The target is a GRAM domain-containing protein from Oceanobacillus: MSEHIIKKGKANLWKGYEAAGGTLFLSETELTHRPHAVNIQSGVISIGLDEIEQVEATANKLLFIPIPNGLTVTLRNGERYQFVVFGRRKWIDEIEYTIKNFV

Here is the starting nanobody, numbered sequentially along its chain: EVQLQASGGGFVQPGGSLRLSCAASGATSGLSVMGWFRQAPGKEREFVSAISLDDGEKHYYADSVKGRFTISRDNSKNTVYLQMNSLRAEDTATYYCAWYALDPSGFIDSYWGQGTQVTVSS

Predicted starting complex, target first:
């Protein structure tokens, strides 16, 4: 467990048609989503900041439902993680700053 | 806080019919969408049908089921139905119901029921 939490906040993580409610944590080395419910198939997801290629605001849809406040993290291996957060610009800025200064 | 109970699966011959039910209980006010999804072994879960629970009730269908499946609801029981007619072998799957709720902060959470097995075989 990292003791150096730079930012945390409420976040959905979308995987296919499933939304996992939880908390997104930014540390000096990782971006971690911890779901609130123990029965979420994904469980805890940790992304090393050194694995991140891009973080961007995205306009997403699930079927016919617009998903506002989308923030997509794309990894160097091509994997993509779709989050919904409050204050996505501030999240993007903080993640990019942390990568630049600690990775 | 929302619990979903799915039922109505079974074994049926090609051309047959089944009716699935999904009952929602718990904190159900403010609900937006209920839907049906299916997953066959070795395949990704796919969308089947959905019904909006908001004003102007809307029905949605995957292309593969249009004309054969009908989604409907019973407002008094917070229950959504999927009538499946003209069933084919490729409809064989575990069927899951899901409920998408908009919370006051604008986040959309999903809640999932236990699957019910549908098997279409000669």
């Amino acid at each position: 467990m990292s003791e150096h939490i730079i930012k945390k906040g409420k976040a959905n993580l979308w995987k296919g048609y499933e939304a996992a409610g939880g908390t997104l944590f930014l540390s000096e080395t990782e971006l971690t989503h911890r779901p609130h419910a123990v029965n979420i198939q994904s469980g805890v997801i940790s992304i090393g900041l050194d694995e991140i290629e891009q973080v961007e605001a995205t306009a997403n849809k699930l079927l016919f439902i617009p998903i506002p406040n989308g923030l997509t993290v794309t990894l160097r291996n091509g994997e993509r993680y779709q989050f919904v957060v409050f204050g996505r610009r501030k999240w993007i800025d903080e993640i990019e700053y942390t990568i630049k200064n600690f990775v | 806080e929302v619990q979903l109970q799915a039922s109505g699966g079974g074994f049926v011959q090609p051309g047959g019919s089944l009716r699935l039910s999904c009952a929602a209980s718990g904190a159900t006010s403010g609900l937006s969408v209920m839907g049906w999804f299916r997953q066959a072994p070795g395949k990704e879960r796919e969308f089947v049908s959905a019904i909006s629970l908001d004003d102007g009730e809307k029905h949605y269908y995957a292309d593969s089921v249009k004309g054969r499946f009908t989604i409907s609801r019973d407002n008094s029981k917070n229950t959504v139905y999927l009538q499946m007619n003209s069933l084919r072998a490729e409809d064989t799957a575990t069927y899951y119901c899901a409920w998408y709720a908009l919370d006051p902060s604008g986040f959309i959470d999903s809640y999932w029921g236990q699957g019910t097995q549908v098997t279409v075989s000669s």

All structures and outcomes here are computed rather than measured, and real binding may differ.

The first trial is Tyr100His, in the binder's CDR3 loop. Against the parent sequence, it likely loses heavily on binding. Tyr100 rests against the target's Trp14, Leu62 and Ile65 and hydrogen-bonds to the backbone of its Tyr17. With histidine, no reliable complex emerges, perhaps because the smaller, more polar ring cannot both cover those hydrophobic residues and reach that backbone.

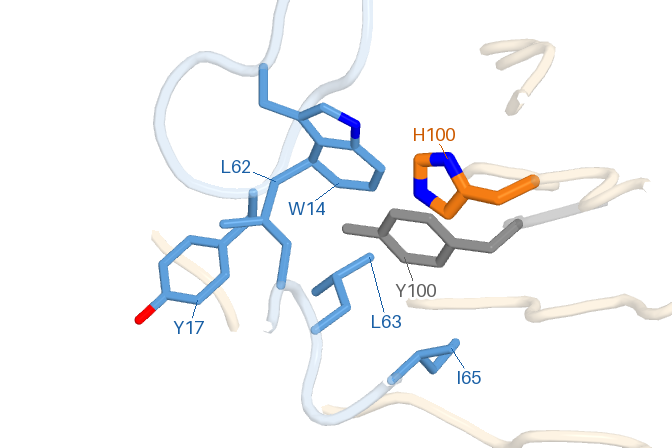
Tyr100His, with the old side chain in gray, the new one in orange, and target residues Trp14, Tyr17, Leu62, Leu63 and Ile65 in blue. In every panel, a dashed line is a polar contact in that particular model; the text follows the consensus of the predictions, so the two can differ.

For the Tyr100Asp variant, the predicted strength of binding shrinks sharply, and the binder's placement is again uncertain. Aspartate removes the ring and brings a negative charge toward the target's Trp14 and Leu62, where shedding water would probably be costly.

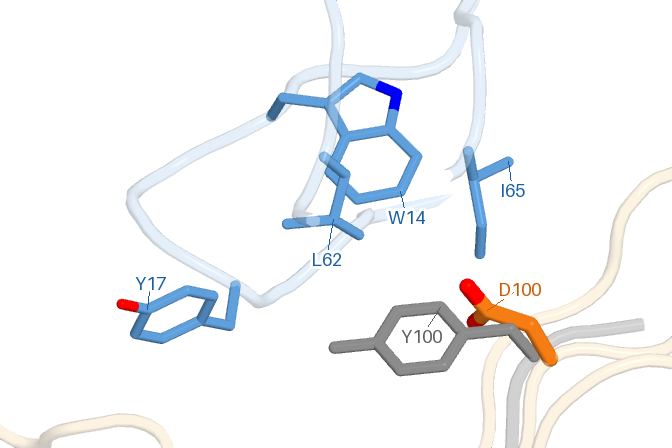
Tyr100Asp, laid onto the parent's pose, with target residues Trp14, Tyr17, Leu62 and Ile65.

For Phe107Trp, further along CDR3, expected binding is lower. Phe107 lies against two stretches of the target, Lys10 to Asn12 and Val84 to Phe86. Tryptophan's double ring may be too bulky for that space, although there is no dependable structure to confirm it.

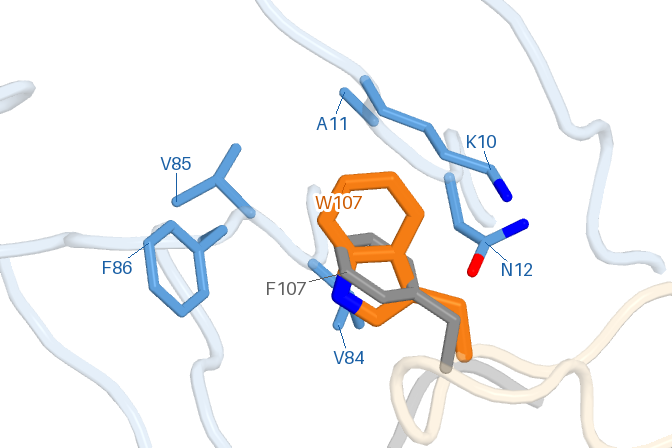
Phe107Trp, with target residues Lys10 to Asn12 and Val84 to Phe86.

Against the parent sequence, Ser110Leu likely loses a great deal of binding. This CDR3 serine hydrogen-bonds to the backbone of the target's Ala19, in a strand. Leucine's branched side chain cannot make that bond and apparently offers nothing to compensate, since the variant finds no convincing position on the target.

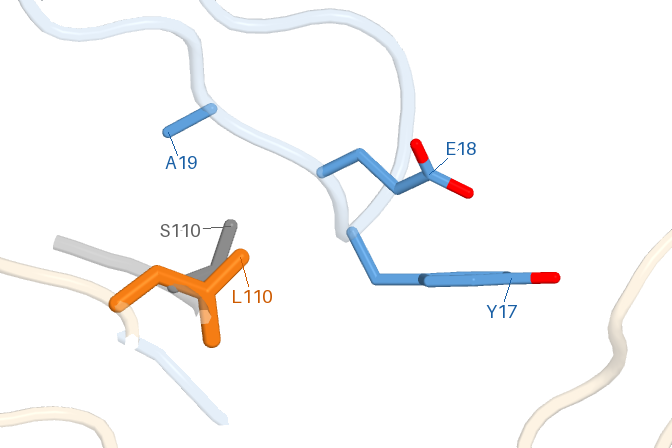
Ser110Leu beside target residues Tyr17, Glu18 and Ala19.

Next door, for the Asp109Thr variant, the modelled strength of binding persists. Aspartate only grazes the target's Asn12, Ala19 and Gly21. Threonine hydrogen-bonds to that Asn12, and the binder's Phe47 picks up the target's Phe64. These added contacts bring no clear advantage, so Asp109 stays.

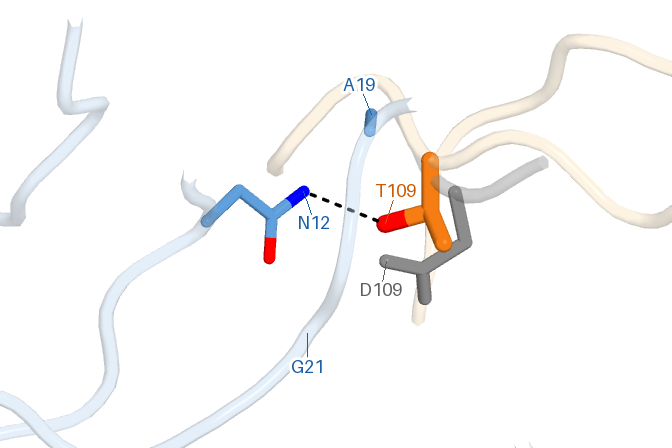
Asp109Thr, with target residues Asn12, Ala19 and Gly21.

For Ser110Arg, predicted binding is far lower. You might expect arginine to pair with the target's nearby Glu18, but no trustworthy complex appears. Plausibly, its large charged tip is hard to accommodate where serine bonds to the target's backbone.

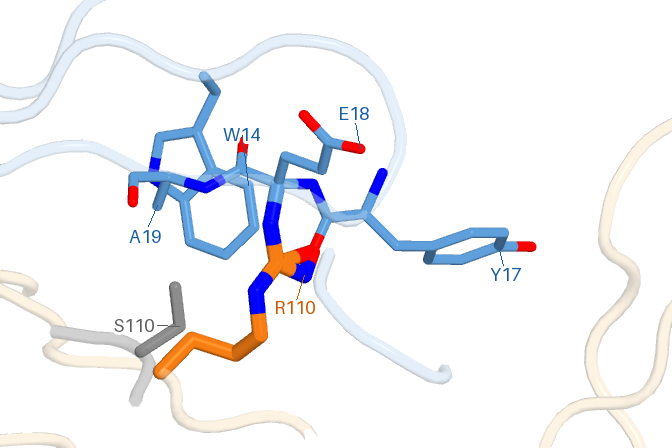
Ser110Arg, with target residues Trp14, Tyr17, Glu18 and Ala19.

Tyr100Phe/Ser110Arg likely loses to the parent sequence by a wide margin. Both hydroxyls are gone from positions that bond to the target's backbone, at Tyr17 and Ala19, and the docking is unresolved. Because Ser110Arg alone is already so damaging in the predictions, we cannot judge the phenylalanine separately.

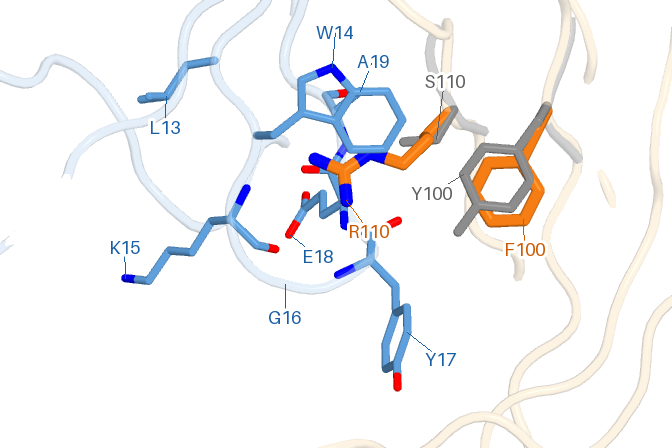
Tyr100Phe/Ser110Arg, laid onto the parent's pose, with target residues Leu13 through Ala19.

For the Ser110Met variant, the computed strength of binding grows. Methionine trades serine's hydrogen bond for packing against the target's Glu18 and Ala19. In the binder's framework, Phe37 now touches that glutamate and Arg45 forms a salt bridge with it, while Tyr60 gains the target's Leu63 and Trp112 leaves its Tyr17. A flexible, unbranched, neutral chain may fit where leucine and arginine cannot. This becomes the parent sequence.

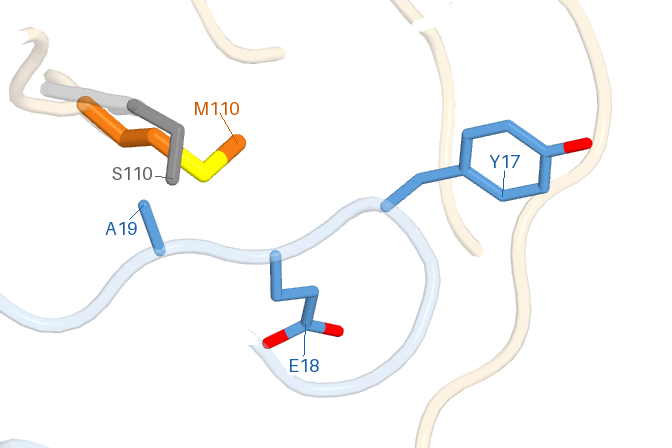
Ser110Met beside target residues Tyr17, Glu18 and Ala19.

For Tyr100Ile, on this new background, expected binding is much lower. The parent's tyrosine still touches the target's Trp14 and bonds to its Tyr17 backbone, whereas the variant cannot be placed with confidence. Hydrophobic character alone seems insufficient here.

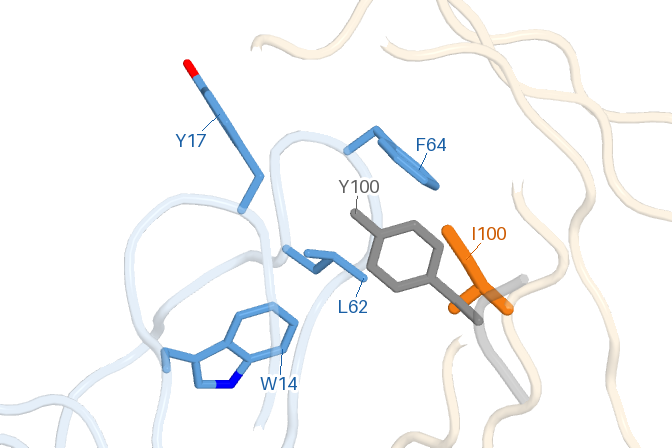
Tyr100Ile, with target residues Trp14, Tyr17, Leu62 and Phe64.

Against the parent sequence, Tyr100Gln likely loses badly on binding, again without a reliable complex. Glutamine can make hydrogen bonds, but it is shorter and has no aromatic face to offer the target's Trp14. Taken with isoleucine, this suggests that the site needs both tyrosine's ring and its polar tip.

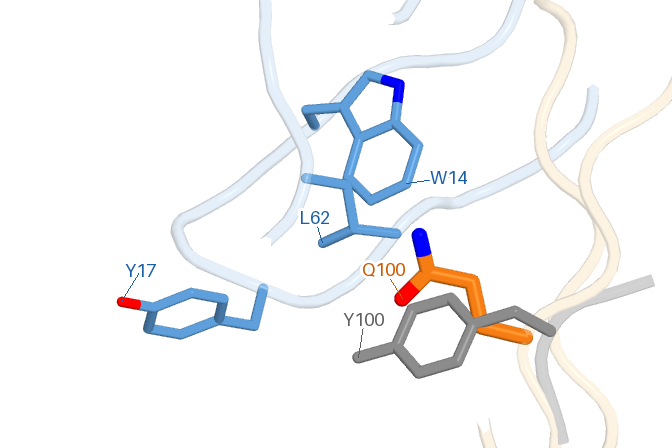
Tyr100Gln, laid onto the parent's pose, with target residues Trp14, Tyr17 and Leu62.

For Phe107Tyr, predicted binding is far higher. The ring stays against the target's Lys10 and Asn12 but exchanges Val84 through Phe86 for Ala11 and Gly21, and it gains a hydrogen bond to the target's Gly22 backbone. The added hydroxyl plausibly anchors the loop. Elsewhere, the binder's Arg45 and Ser105 gain the target's Gln41 and Phe86, respectively. The binder's Val33 and Tyr100 lose packing with the target's Ile65 and Trp14, and its Asp103 loses a salt bridge to Lys10 on the target. We carry Tyr107 forward.

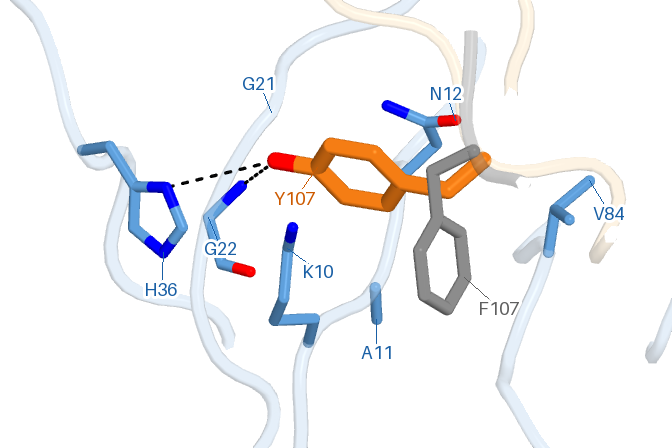
Phe107Tyr, with target residues including Lys10, Asn12, Gly21, Gly22 and Val84.

For the Leu53Met/Ile108Val variant, the modelled strength of binding grows. Position 53, in CDR2, has no consistent target contact before or after. In CDR3, the smaller valine keeps isoleucine's backbone hydrogen bond to the target's Asn12 and its packing with Trp14 and Ala19. The binder's Leu31 gains the target's Ile65, Tyr100 regains its Trp14, and Tyr60 loses its Phe64. The loops may be settling differently, but we cannot credit either substitution alone. Both enter the parent sequence.

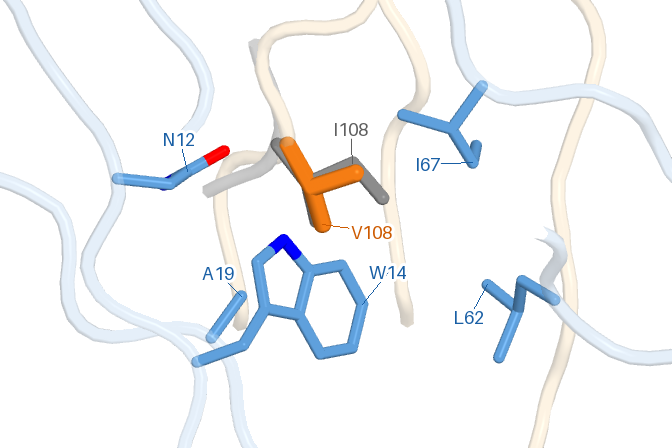
Ile108Val, with target residues Asn12, Trp14, Ala19, Leu62 and Ile67.

For the reversal Tyr107Phe, computed binding is lower. The ring returns to the target's Val84 and Val85, giving up Asn12, Gly21 and the bond to the Gly22 backbone. The binder's Ser52 gains the target's Phe64, while Val33 loses its Leu63. Since only a hydroxyl is removed, this trial supports its role as an anchor.

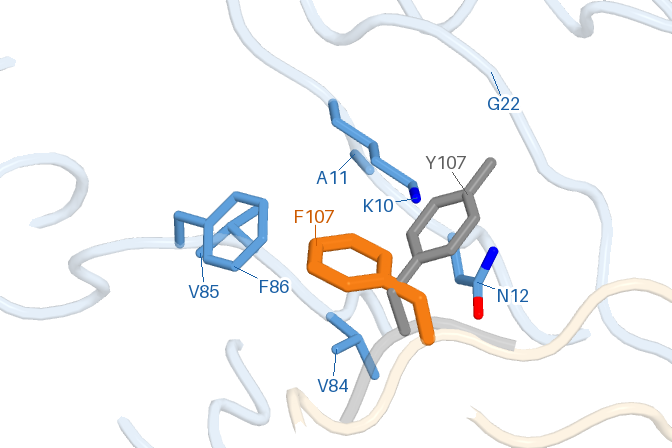
Tyr107Phe, with target residues Lys10 to Asn12, Gly22 and Val84 to Phe86.

Against the parent sequence, Tyr107Leu likely loses severely on binding. Leucine reaches the target's Lys10 to Asn12 and Val84, but misses Gly21, Phe86 and the Gly22 bond. Binder contacts also reshuffle along the target's Leu62 to Ile65. The drop exceeds that with phenylalanine, suggesting that the flat ring matters as well as the hydroxyl.

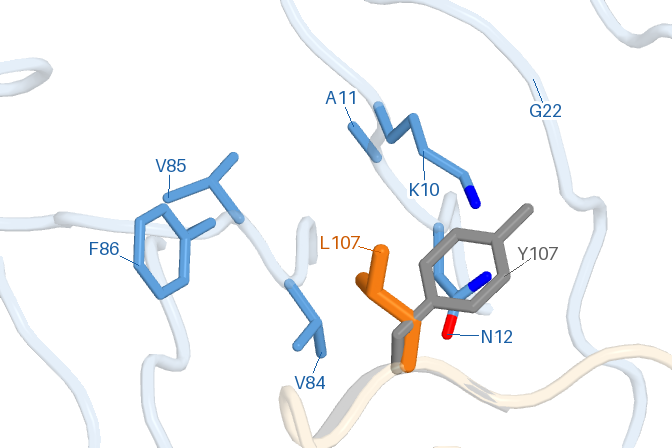
Tyr107Leu, with target residues Lys10 to Asn12, Gly22 and Val84 to Phe86.

For the Gly56Ser/Leu102Ile variant, the expected strength of binding holds. Neither residue at CDR2 position 56 keeps in touch with the target, while CDR3 position 102 swaps one hydrophobic partner, the target's Ile67, for another, Ile65. The binder's Ser52 gains the target's Phe64, but Tyr60 loses a hydrogen bond to its Tyr17, and Tyr107 leaves its Phe86. These exchanges may cancel out, and neither substitution is kept.

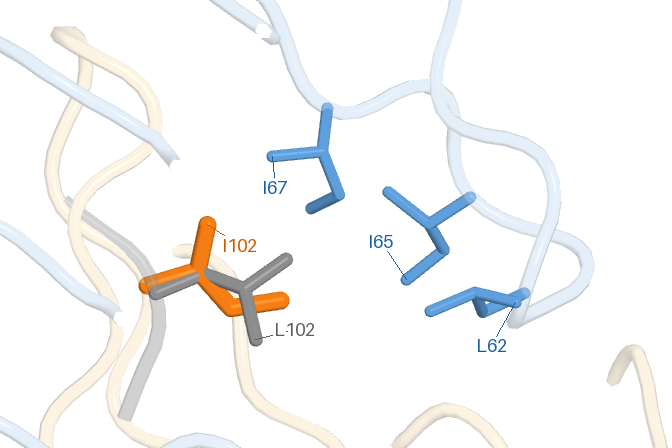
Leu102Ile, with target residues Leu62, Ile65 and Ile67.

For Met110Leu, predicted binding is much lower. Leucine keeps the target's Glu18 but loses Ala19. A salt bridge between the binder's Glu44 and the target's Lys15 also disappears, and the binder's Val33 and Tyr100 shift their hydrophobic contacts. Leucine has now fared poorly here on two backgrounds. It is about as large as methionine, so its branched shape is the probable difficulty.

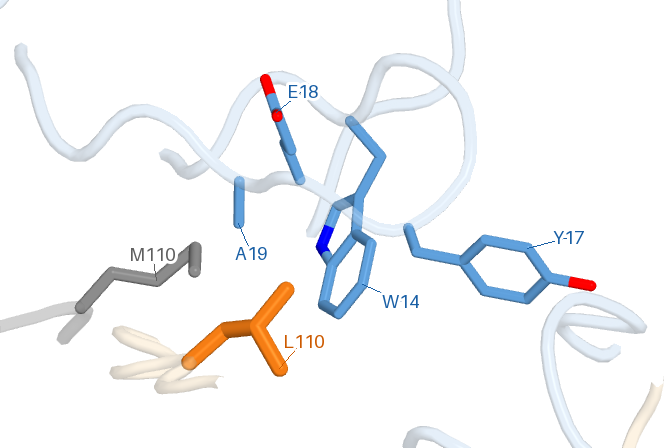
Met110Leu, with target residues Trp14, Tyr17, Glu18 and Ala19.

Ser52Thr, in CDR2, likely ties with the parent sequence on binding. Serine only brushes the target's Leu63 and Ile65, whereas threonine, with its extra methyl group, sits against both. The contacts do not explain why this brings no gain, and Ser52 stays.

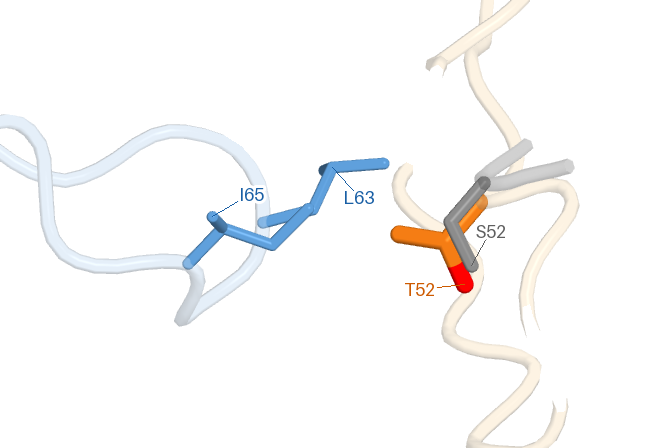
Ser52Thr beside target residues Leu63 and Ile65.

For the Ala101Asp variant, the computed strength of binding is about unchanged. Although this position lies in CDR3, neither residue makes lasting contact with the target, which probably explains why a new charge is tolerated. The parent sequence keeps alanine.

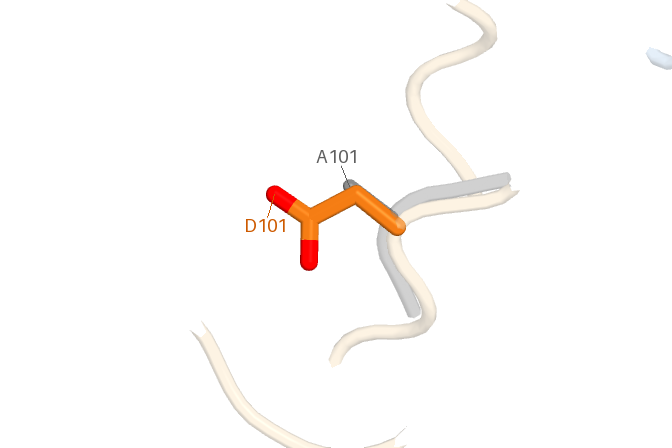
Ala101Asp, with no target residue close enough to be drawn.

For Tyr100Ser, expected binding is far lower. In the parent sequence, tyrosine lies against the target's Trp14 and Leu62 and bonds to its Tyr17 backbone. Serine keeps a hydroxyl, but presumably on too short a side chain to do either job, and no credible complex results.

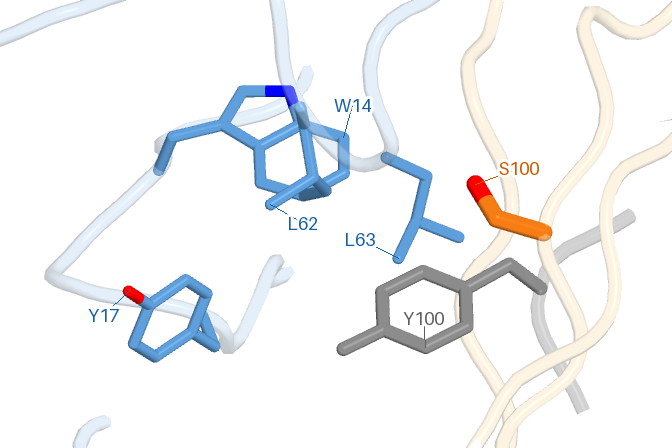
Tyr100Ser, with target residues Trp14, Tyr17, Leu62 and Leu63.

The best design overall, then, is Leu53Met/Phe107Tyr/Ile108Val/Ser110Met. It is predicted to bind far better than the starting nanobody, and its interface is modelled with confidence.

Here is its sequence: EVQLQASGGGFVQPGGSLRLSCAASGATSGLSVMGWFRQAPGKEREFVSAISMDDGEKHYYADSVKGRFTISRDNSKNTVYLQMNSLRAEDTATYYCAWYALDPSGYVDMYWGQGTQVTVSS

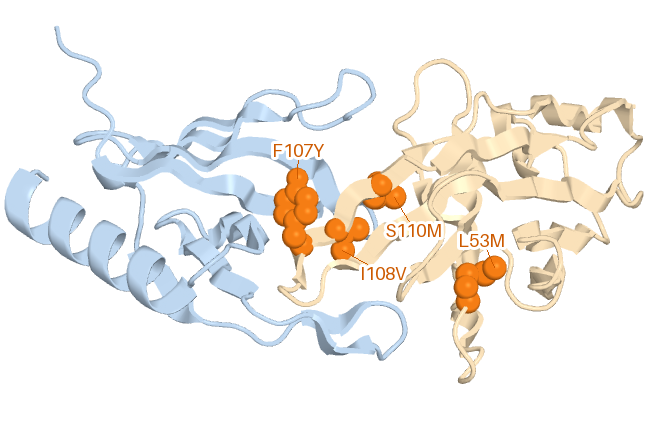
The whole final complex, with the target in pale blue, the binder in pale orange, and the side chains that differ from the start as orange spheres.

So what does this target want from a binder? The predictions favor a CDR3 that combines close packing with hydrogen bonds to the target's backbone. They favor tyrosine at binder position 100, reaching the target's Trp14, Leu62 and Tyr17, and tyrosine at 107, covering its Lys10 to Asn12 and bonding to Gly22. At 110, they favor flexible methionine against the target's Glu18 and Ala19. Binder position 108 supplies a backbone bond and a compact hydrophobic side chain, though valine's advantage is seen only together with Met53.

Around that loop, the modelled interface leans on the framework. The binder's aromatic Phe37, Phe47 and Tyr60 meet the target's Tyr17, and its Glu44 and Arg45 pair with the target's Lys15 and Glu18. Hydrophobic binder residues at 31, 33, 50 and 102 cover the target's Leu62, Leu63, Ile65 and Ile67. Most of these supporting positions are untested, and the substitutions tried at 52, 101 and 109, and at 56 with 102, change little.

The predictions argue against smaller replacements for the binder's Tyr100, whether polar, charged or aliphatic, against tryptophan, leucine or loss of the hydroxyl at 107, and against leucine or arginine at 110. At these positions, they favor a particular shape and reach, which even a chemically similar side chain may not supply.